Target, a DUF4440 domain-containing protein: MDKIKITRENVVEAENKLFSAQLVSDVDILNQLLHDDLVALAPTGQILTKEMDLYAHKAKTMIIEDASTEIDNIEIMGDTALSIVTMTAKGKMMGTPIEGKFRYLRVWKRFDDTLKVIGASFMQLLD

Starting nanobody, numbered sequentially along its chain: EVQLVESGGGVVQPGGSLRLSCVASRIILSKIVIAWYRQTPGNQRDWLATIALDDRTKYADSVKGRFTVSRDNAKNTVYLQMNSLRPEDTALYYCRDLNNTYWGQGTLVTVSS

A model of the two together, with the target as the first chain:
């Protein structure tokens, strides 16, 4: 049985869906796109889990107001893909205004007919 | 090349209404996040409203309750319904695919008595 190969278009669609879910704090879609064992690195070095990300959205401690994204790169490696995405965003974290330009590295892996994020790191870019 | 074309701008009196349209070519609007912005001379573009893939919407405080963003996937069009217009709503209005950095020409709205 031939496996469905990851295409660039699959990764672009997954990234767009993730961005949309983040903008409106759609925890159901985030739950679908994030692997249960996801680990991510914050710019501070803090290790973030899926549960922490979902909670921040559910509790409205992370609110994205104005944002846009650009996919800088996609590298496909079998059933895994890396994406590099730059997001310009304004919002609030724990009620504190945040604004900045952020670059993400995300690792996507195919599970049957879906892509899930299994790892991520992000940093704030200096203007 | 993706193109989003704004239309529906014009001159309207205070308290009036306009509906702006954003028509896309070469892209399916139901697969991207769309937002409306406006710009007055000498200022940065201000975010107004966003419509997500699941049609959930968000609004800037300055337009909440007066502006409504919606999408008609059959027509590949996003709308901005603007009600209770004020002179300070005079601006060049843009729709934008938030999954990229393109800006179009915009459509001019003038609110003047």

All structures and outcomes described here were predicted by a model, and none was measured in an experiment.

## Candidate 1: L98F

The replacement L98F, in the binder's CDR3, came out far behind the starting design in the prediction. L98 had rested against target F19 and S68 and shared a backbone hydrogen bond with target T69. With phenylalanine there, the binder could not be placed with confidence. The ring may have been too bulky for the site, and the starting design remained the incumbent.

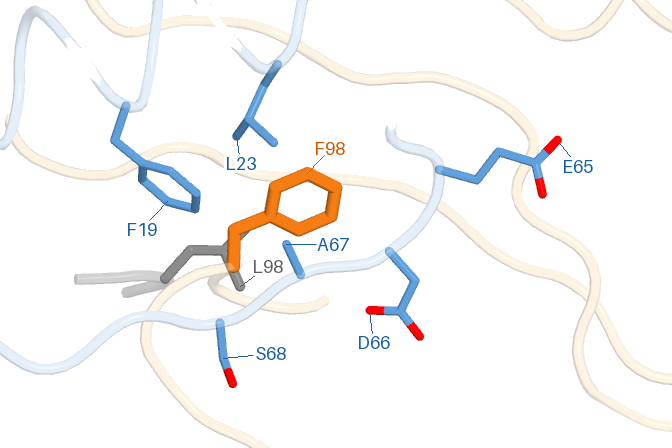
L98F is shown with the old side chain in gray, the new one in orange and target residues, including F19 and S68, in blue. Here and below, any dashes link polar atoms that lie close in one sampled model; some don't hold up in repeat predictions, and the text doesn't count them.

## Candidate 2: K58Y

K58Y, in CDR2, was a large predicted loss. The lysine had hydrogen-bonded to the target backbone at L23 and I64, linking a helix and a strand, whereas the tyrosine variant had no reliable pose. A flexible side chain ending in an amine can serve several backbone carbonyls at once, which a rigid phenol probably could not do here.

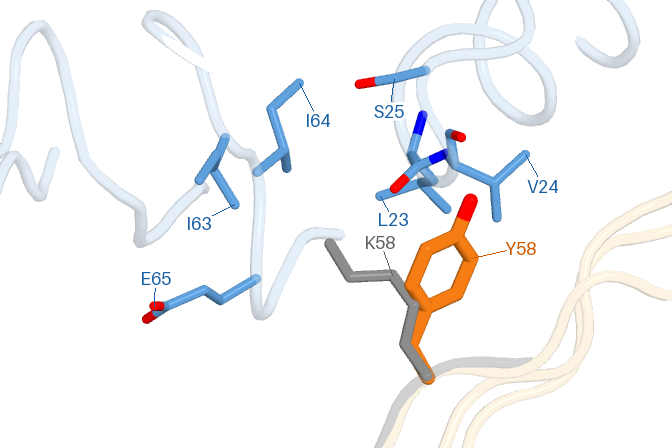
K58Y is laid onto the incumbent's pose, near target L23, I64 and E65.

## Candidate 3: T101N

The CDR3 replacement T101N came out ahead in the prediction and became the incumbent. Threonine had lain against target E70, while asparagine only grazed target S68 and T69. Elsewhere in the loop, binder L98 gained contact with target A67. The new side chain's own contacts did little to explain the gain, although the loop may have settled better along the target strand.

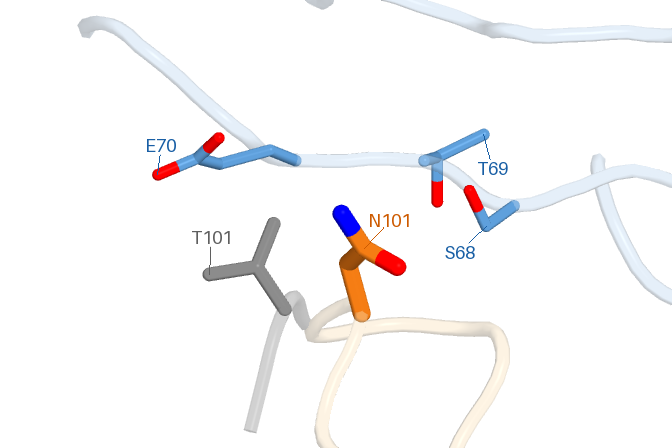
T101N is shown beside target S68, T69 and E70.

## Candidate 4: L98H

With L98H, the design fell far behind the incumbent in the prediction. Leucine had touched target F19, A67 and S68 while its backbone paired with target T69, but histidine left the model unsure where the binder sat. Two rings of different polarity had now fared alike at this CDR3 position, suggesting a problem of size or shape.

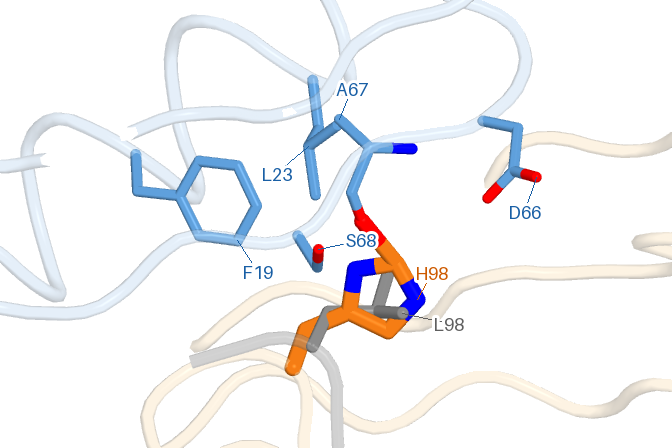
L98H appears with target F19, A67 and S68 around it.

## Candidate 5: R56Y

R56Y, in CDR2, finished about level with the incumbent in the prediction and was not kept. Arginine had contacted target V24 and D26, forming a salt bridge with the latter. Tyrosine retained only the V24 contact, and binder V33 and A52 lost touch with target L23 and V24, respectively. The salt bridge apparently contributed little, as is common for ion pairs that compete with water.

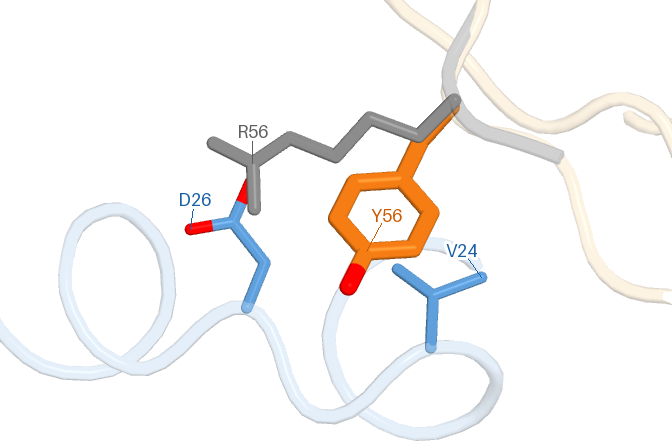
R56Y is drawn next to target V24 and D26.

## Candidate 6: L98S

L98S brought a predicted gain and joined T101N in the incumbent. Serine preserved the contacts with target F19 and S68 and the backbone bond to target T69, giving up only target A67. Binder N99 newly reached target F19, while the backbone of binder K31 lost a hydrogen bond to target N16. A small polar side chain may have let CDR3 lie against the strand with less crowding.

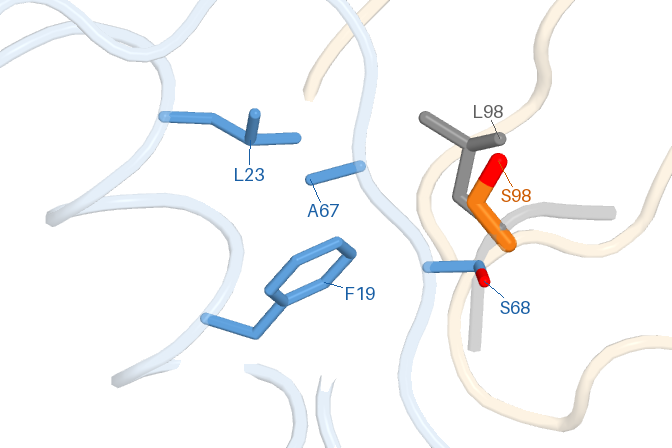
L98S is shown facing target F19, A67 and S68.

## Candidate 7: L53H

The prediction put L53H, in CDR2, far behind the incumbent. Leucine had leaned on K17 and S20 of the target helix, with a hydrogen bond from its backbone to S20. Histidine kept all of this and added another hydrogen bond to S20, so the contacts did not account for the loss. One possibility was that partly burying a polar ring cost more than the extra bond returned.

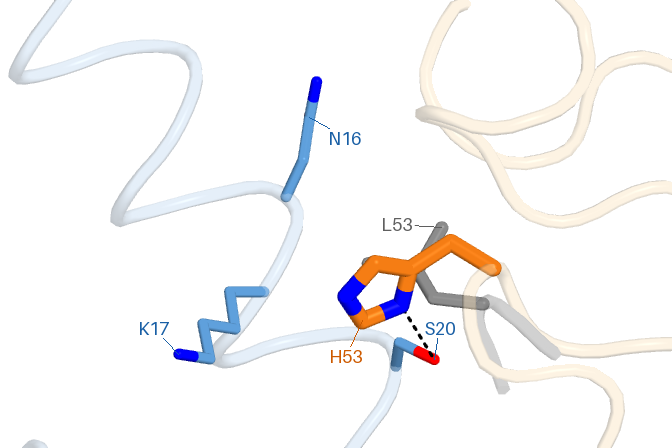
L53H is seen alongside target N16, K17 and S20.

## Candidate 8: N101W

A large predicted loss followed N101W in CDR3. In the incumbent, N101 made a backbone-to-backbone hydrogen bond with target T69. Tryptophan spread across target S68, T69, E70 and T88, but that bond was gone. The indole may have pushed the loop out of its pairing with the strand, at a cost that broader side-chain contact could not offset.

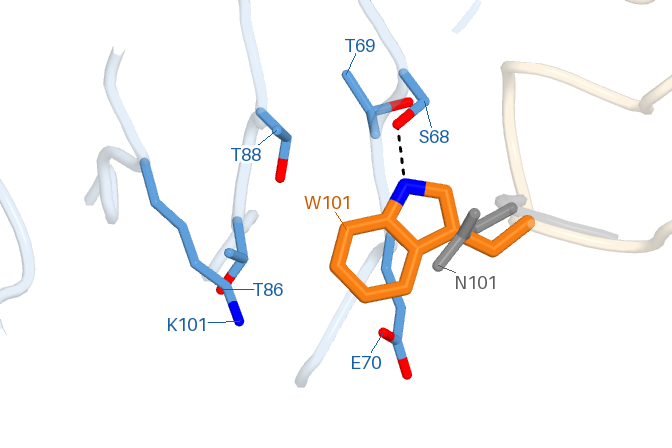
N101W is shown with target S68, T69, E70 and T88.

## Candidate 9: N99S

N99S, also in CDR3, moved ahead in the prediction and was carried forward with L98S and T101N. Asparagine had hydrogen-bonded to target N16 and touched both N16 and F19. Serine kept only the bond from its backbone to target T69. However, binder K31 recovered its backbone bond to target N16, and binder N101 gained contact with target E70. The shorter side chain may have made room for these interactions.

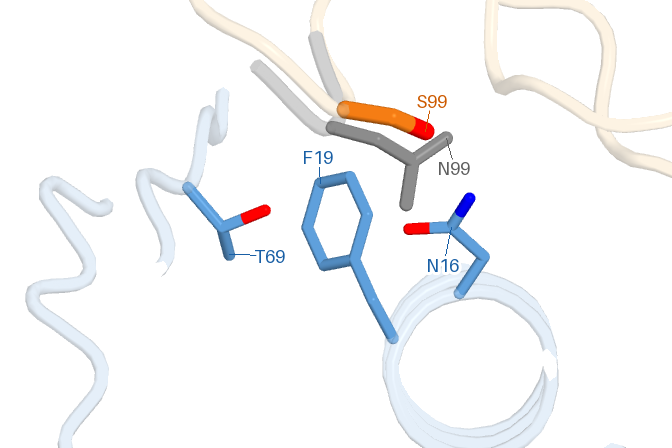
N99S appears near target N16, F19 and T69.

## Candidate 10: A52V

The CDR2 replacement A52V was a predicted gain and was added to the incumbent. Alanine had reached only target V24, whereas valine met S20, L23 and V24 along the helix. Binder K58 also gained contact with target E65 and a hydrogen bond to its backbone, and binder N101 paired with the backbone of target T69 again. The two extra methyl groups probably filled spare room against a largely nonpolar patch.

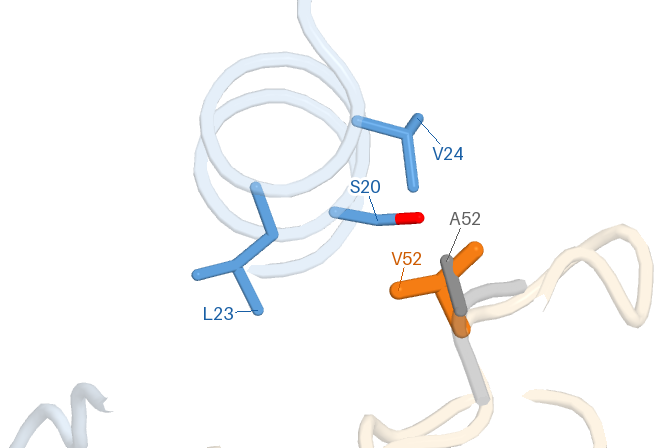
A52V is drawn against target S20, L23 and V24.

## Candidate 11: R96K

R96K, at the base of CDR3, left the prediction essentially unchanged, so the incumbent kept its arginine. Both side chains hydrogen-bonded to target S68. Exchanging one long, positively charged donor for another seemed to preserve whatever this position supplied.

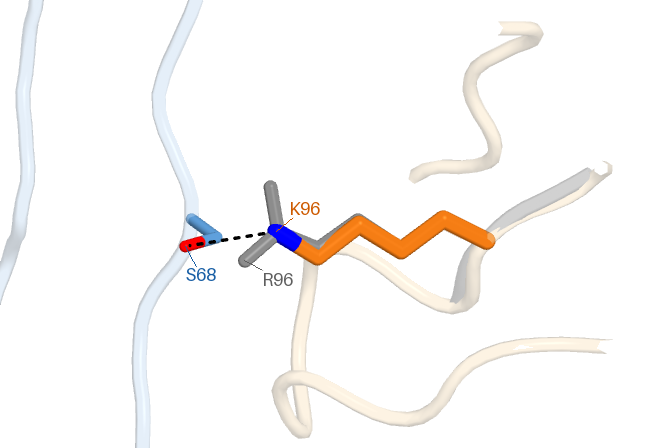
R96K is shown beside target S68.

## Candidate 12: S98D

S98D came out behind in the prediction. Like serine, aspartate touched target F19 and S68 and held the backbone bond to target T69, but it also brought a negative charge close to target D66. Repulsion between the carboxylates was a plausible cause, perhaps compounded by extra bulk at this CDR3 position.

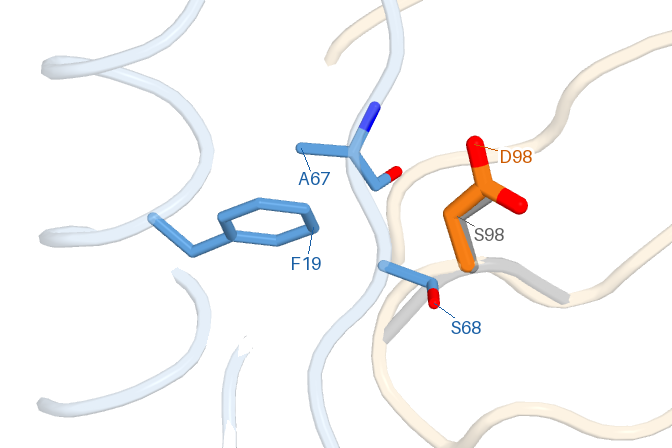
S98D appears among target F19, A67 and S68.

## Candidate 13: S99D

At the next CDR3 position, S99D produced a large predicted loss. Serine had bonded through its backbone to target T69, and the aspartate variant yielded no trustworthy complex. Asparagine, similar in size, had earlier been accommodated beside target N16 and F19. That comparison pointed to the charge, which would be costly to shield from water next to an aromatic ring.

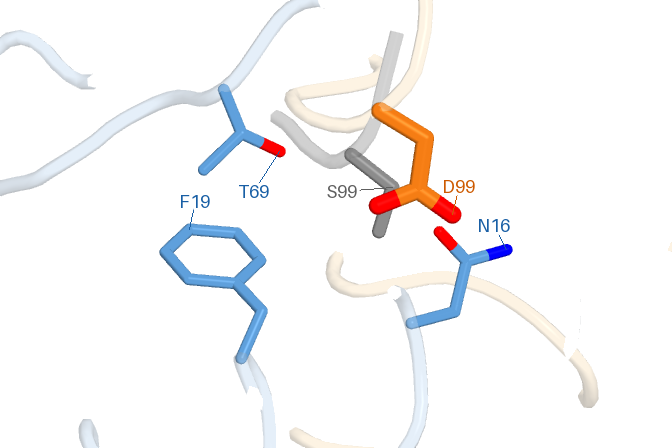
S99D is laid onto the incumbent's pose, near target N16, F19 and T69.

## Candidate 14: R56V

R56V made no appreciable difference to the prediction and was not adopted. Valine still touched target V24 but gave up arginine's contact and salt bridge with target D26. Together with R56Y, this suggested that the CDR2 position needed neither a positive charge nor a particular shape.

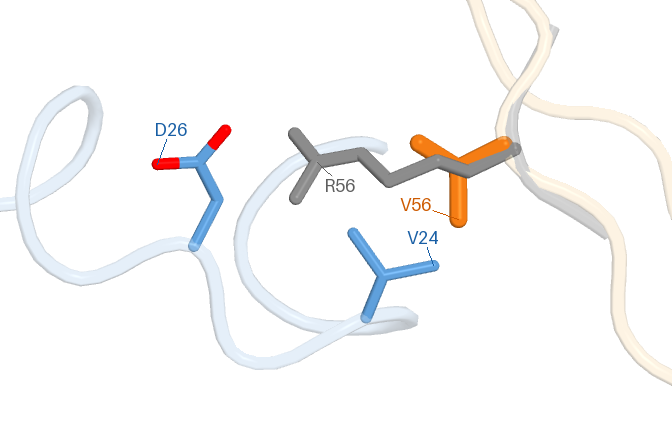
R56V is shown with target V24 and D26.

## Candidate 15: R96Q

The R96Q candidate roughly tied with the incumbent in the prediction, and arginine stayed. The hydrogen bond to target S68 dwindled to a marginal contact. Binder N101 picked up contact with S68, while binder Y37 no longer rested against target D66. The hydrogen bond from position 96 therefore looked dispensable, though the other shifts could have masked a small effect.

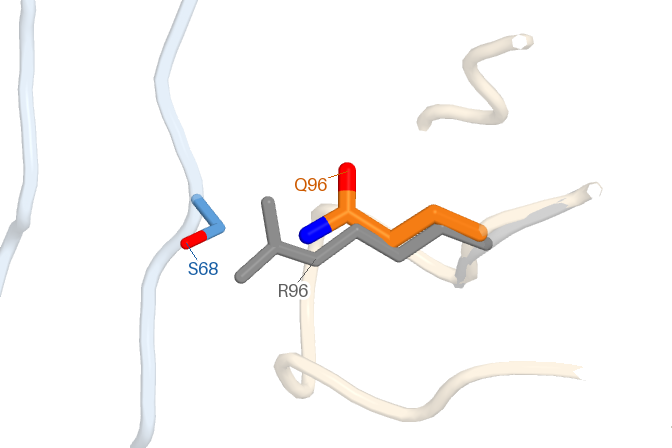
R96Q is drawn near target S68.

## Candidate 16: S98L

S98L, which restored the starting residue, was a predicted loss. Leucine kept serine's contacts and added one with target A67 and a further hydrogen bond to target T69. Meanwhile, binder K58 lost both of its interactions with target E65. The larger side chain may have improved its local fit at the expense of CDR2, and the preference for serine had now held in two sequence backgrounds.

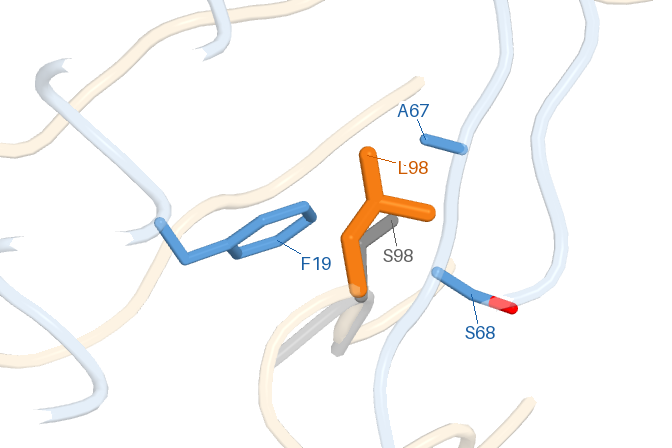
S98L is seen with target F19, A67 and S68.

## Candidate 17: L53Y

L53Y, in CDR2, ended behind the incumbent in the prediction. Tyrosine still touched target S20, but it lost leucine's contact with target K17 and the backbone hydrogen bond to S20. Binder K31 also lost its backbone bond to target N16. Taken with L53H, this suggested that an aliphatic side chain suited this stretch of helix better than a polar aromatic one.

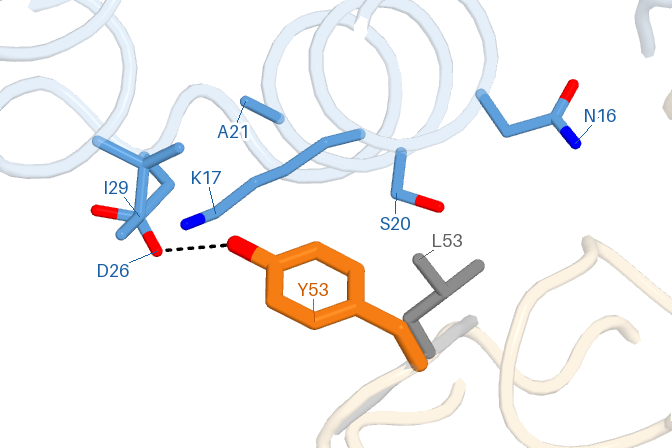
L53Y is shown beside target N16, K17 and S20.

## Candidate 18: V33E

The CDR1 replacement V33E came out far behind in the prediction. Valine had nestled against target F19, S20 and L23, and with glutamate the model found no dependable placement for the binder. A longer, charged side chain was probably a poor match for this mostly hydrophobic patch, where none of the three residues offered a countercharge.

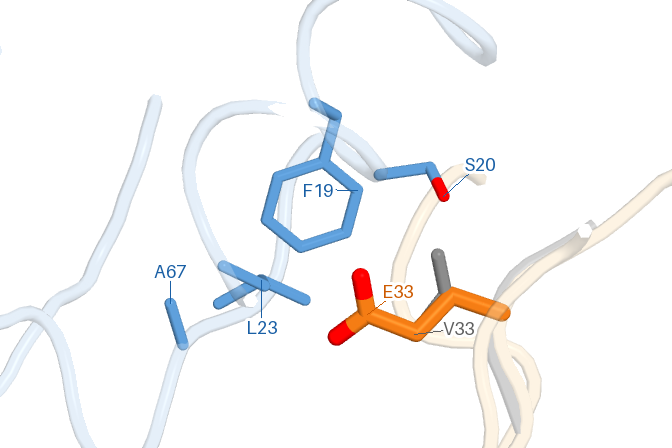
V33E is laid onto the incumbent's pose, near target F19, S20 and L23.

## Final design

The best design overall was candidate 10, which carried A52V, L98S, N99S and T101N. It came out far ahead of the starting nanobody in the prediction, and its interface was modelled with confidence.

Final sequence: EVQLVESGGGVVQPGGSLRLSCVASRIILSKIVIAWYRQTPGNQRDWLATIVLDDRTKYADSVKGRFTVSRDNAKNTVYLQMNSLRPEDTALYYCRDSSNNYWGQGTLVTVSS

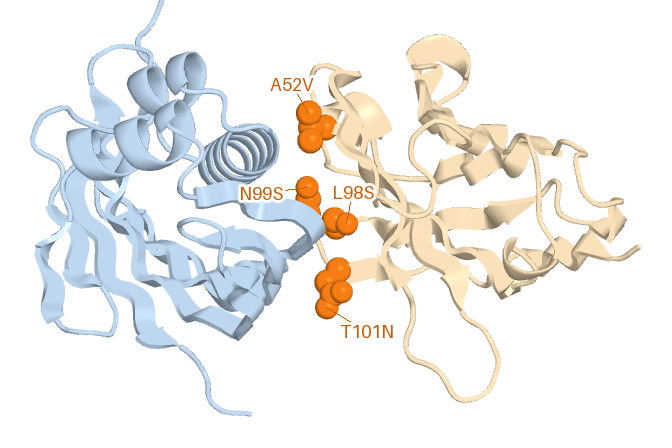
The whole final complex is shown with the target in pale blue, the binder in pale orange and the side chains that differ from the start as orange spheres.

## What the target wanted from a binder

Against the target helix, the predictions favored aliphatic side chains of moderate size. Binder V33 and V52 together covered target F19, S20, L23 and V24, and binder L53 lay on target K17 and S20. They also favored keeping binder K58, whose amine reached the target backbone at L23, I64 and E65.

Along the target strand, they favored compact, neutral, polar residues in CDR3: S98, S99 and N101, each bonding to target T69 through its backbone. Binder Y37 and W47 contacted target D66, and binder K31 formed a salt bridge with target E13, but these three were never varied. Binder positions 56 and 96 tolerated every replacement tried.

The changes to avoid, according to the predictions, were the aromatic rings tried at binder positions 53, 58, 98 and 101, and negative charge at 33, 98 and 99. Extra contacts at one residue were an unreliable guide, and the favored combination was snug nonpolar packing on the helix with small side chains where CDR3 met the strand.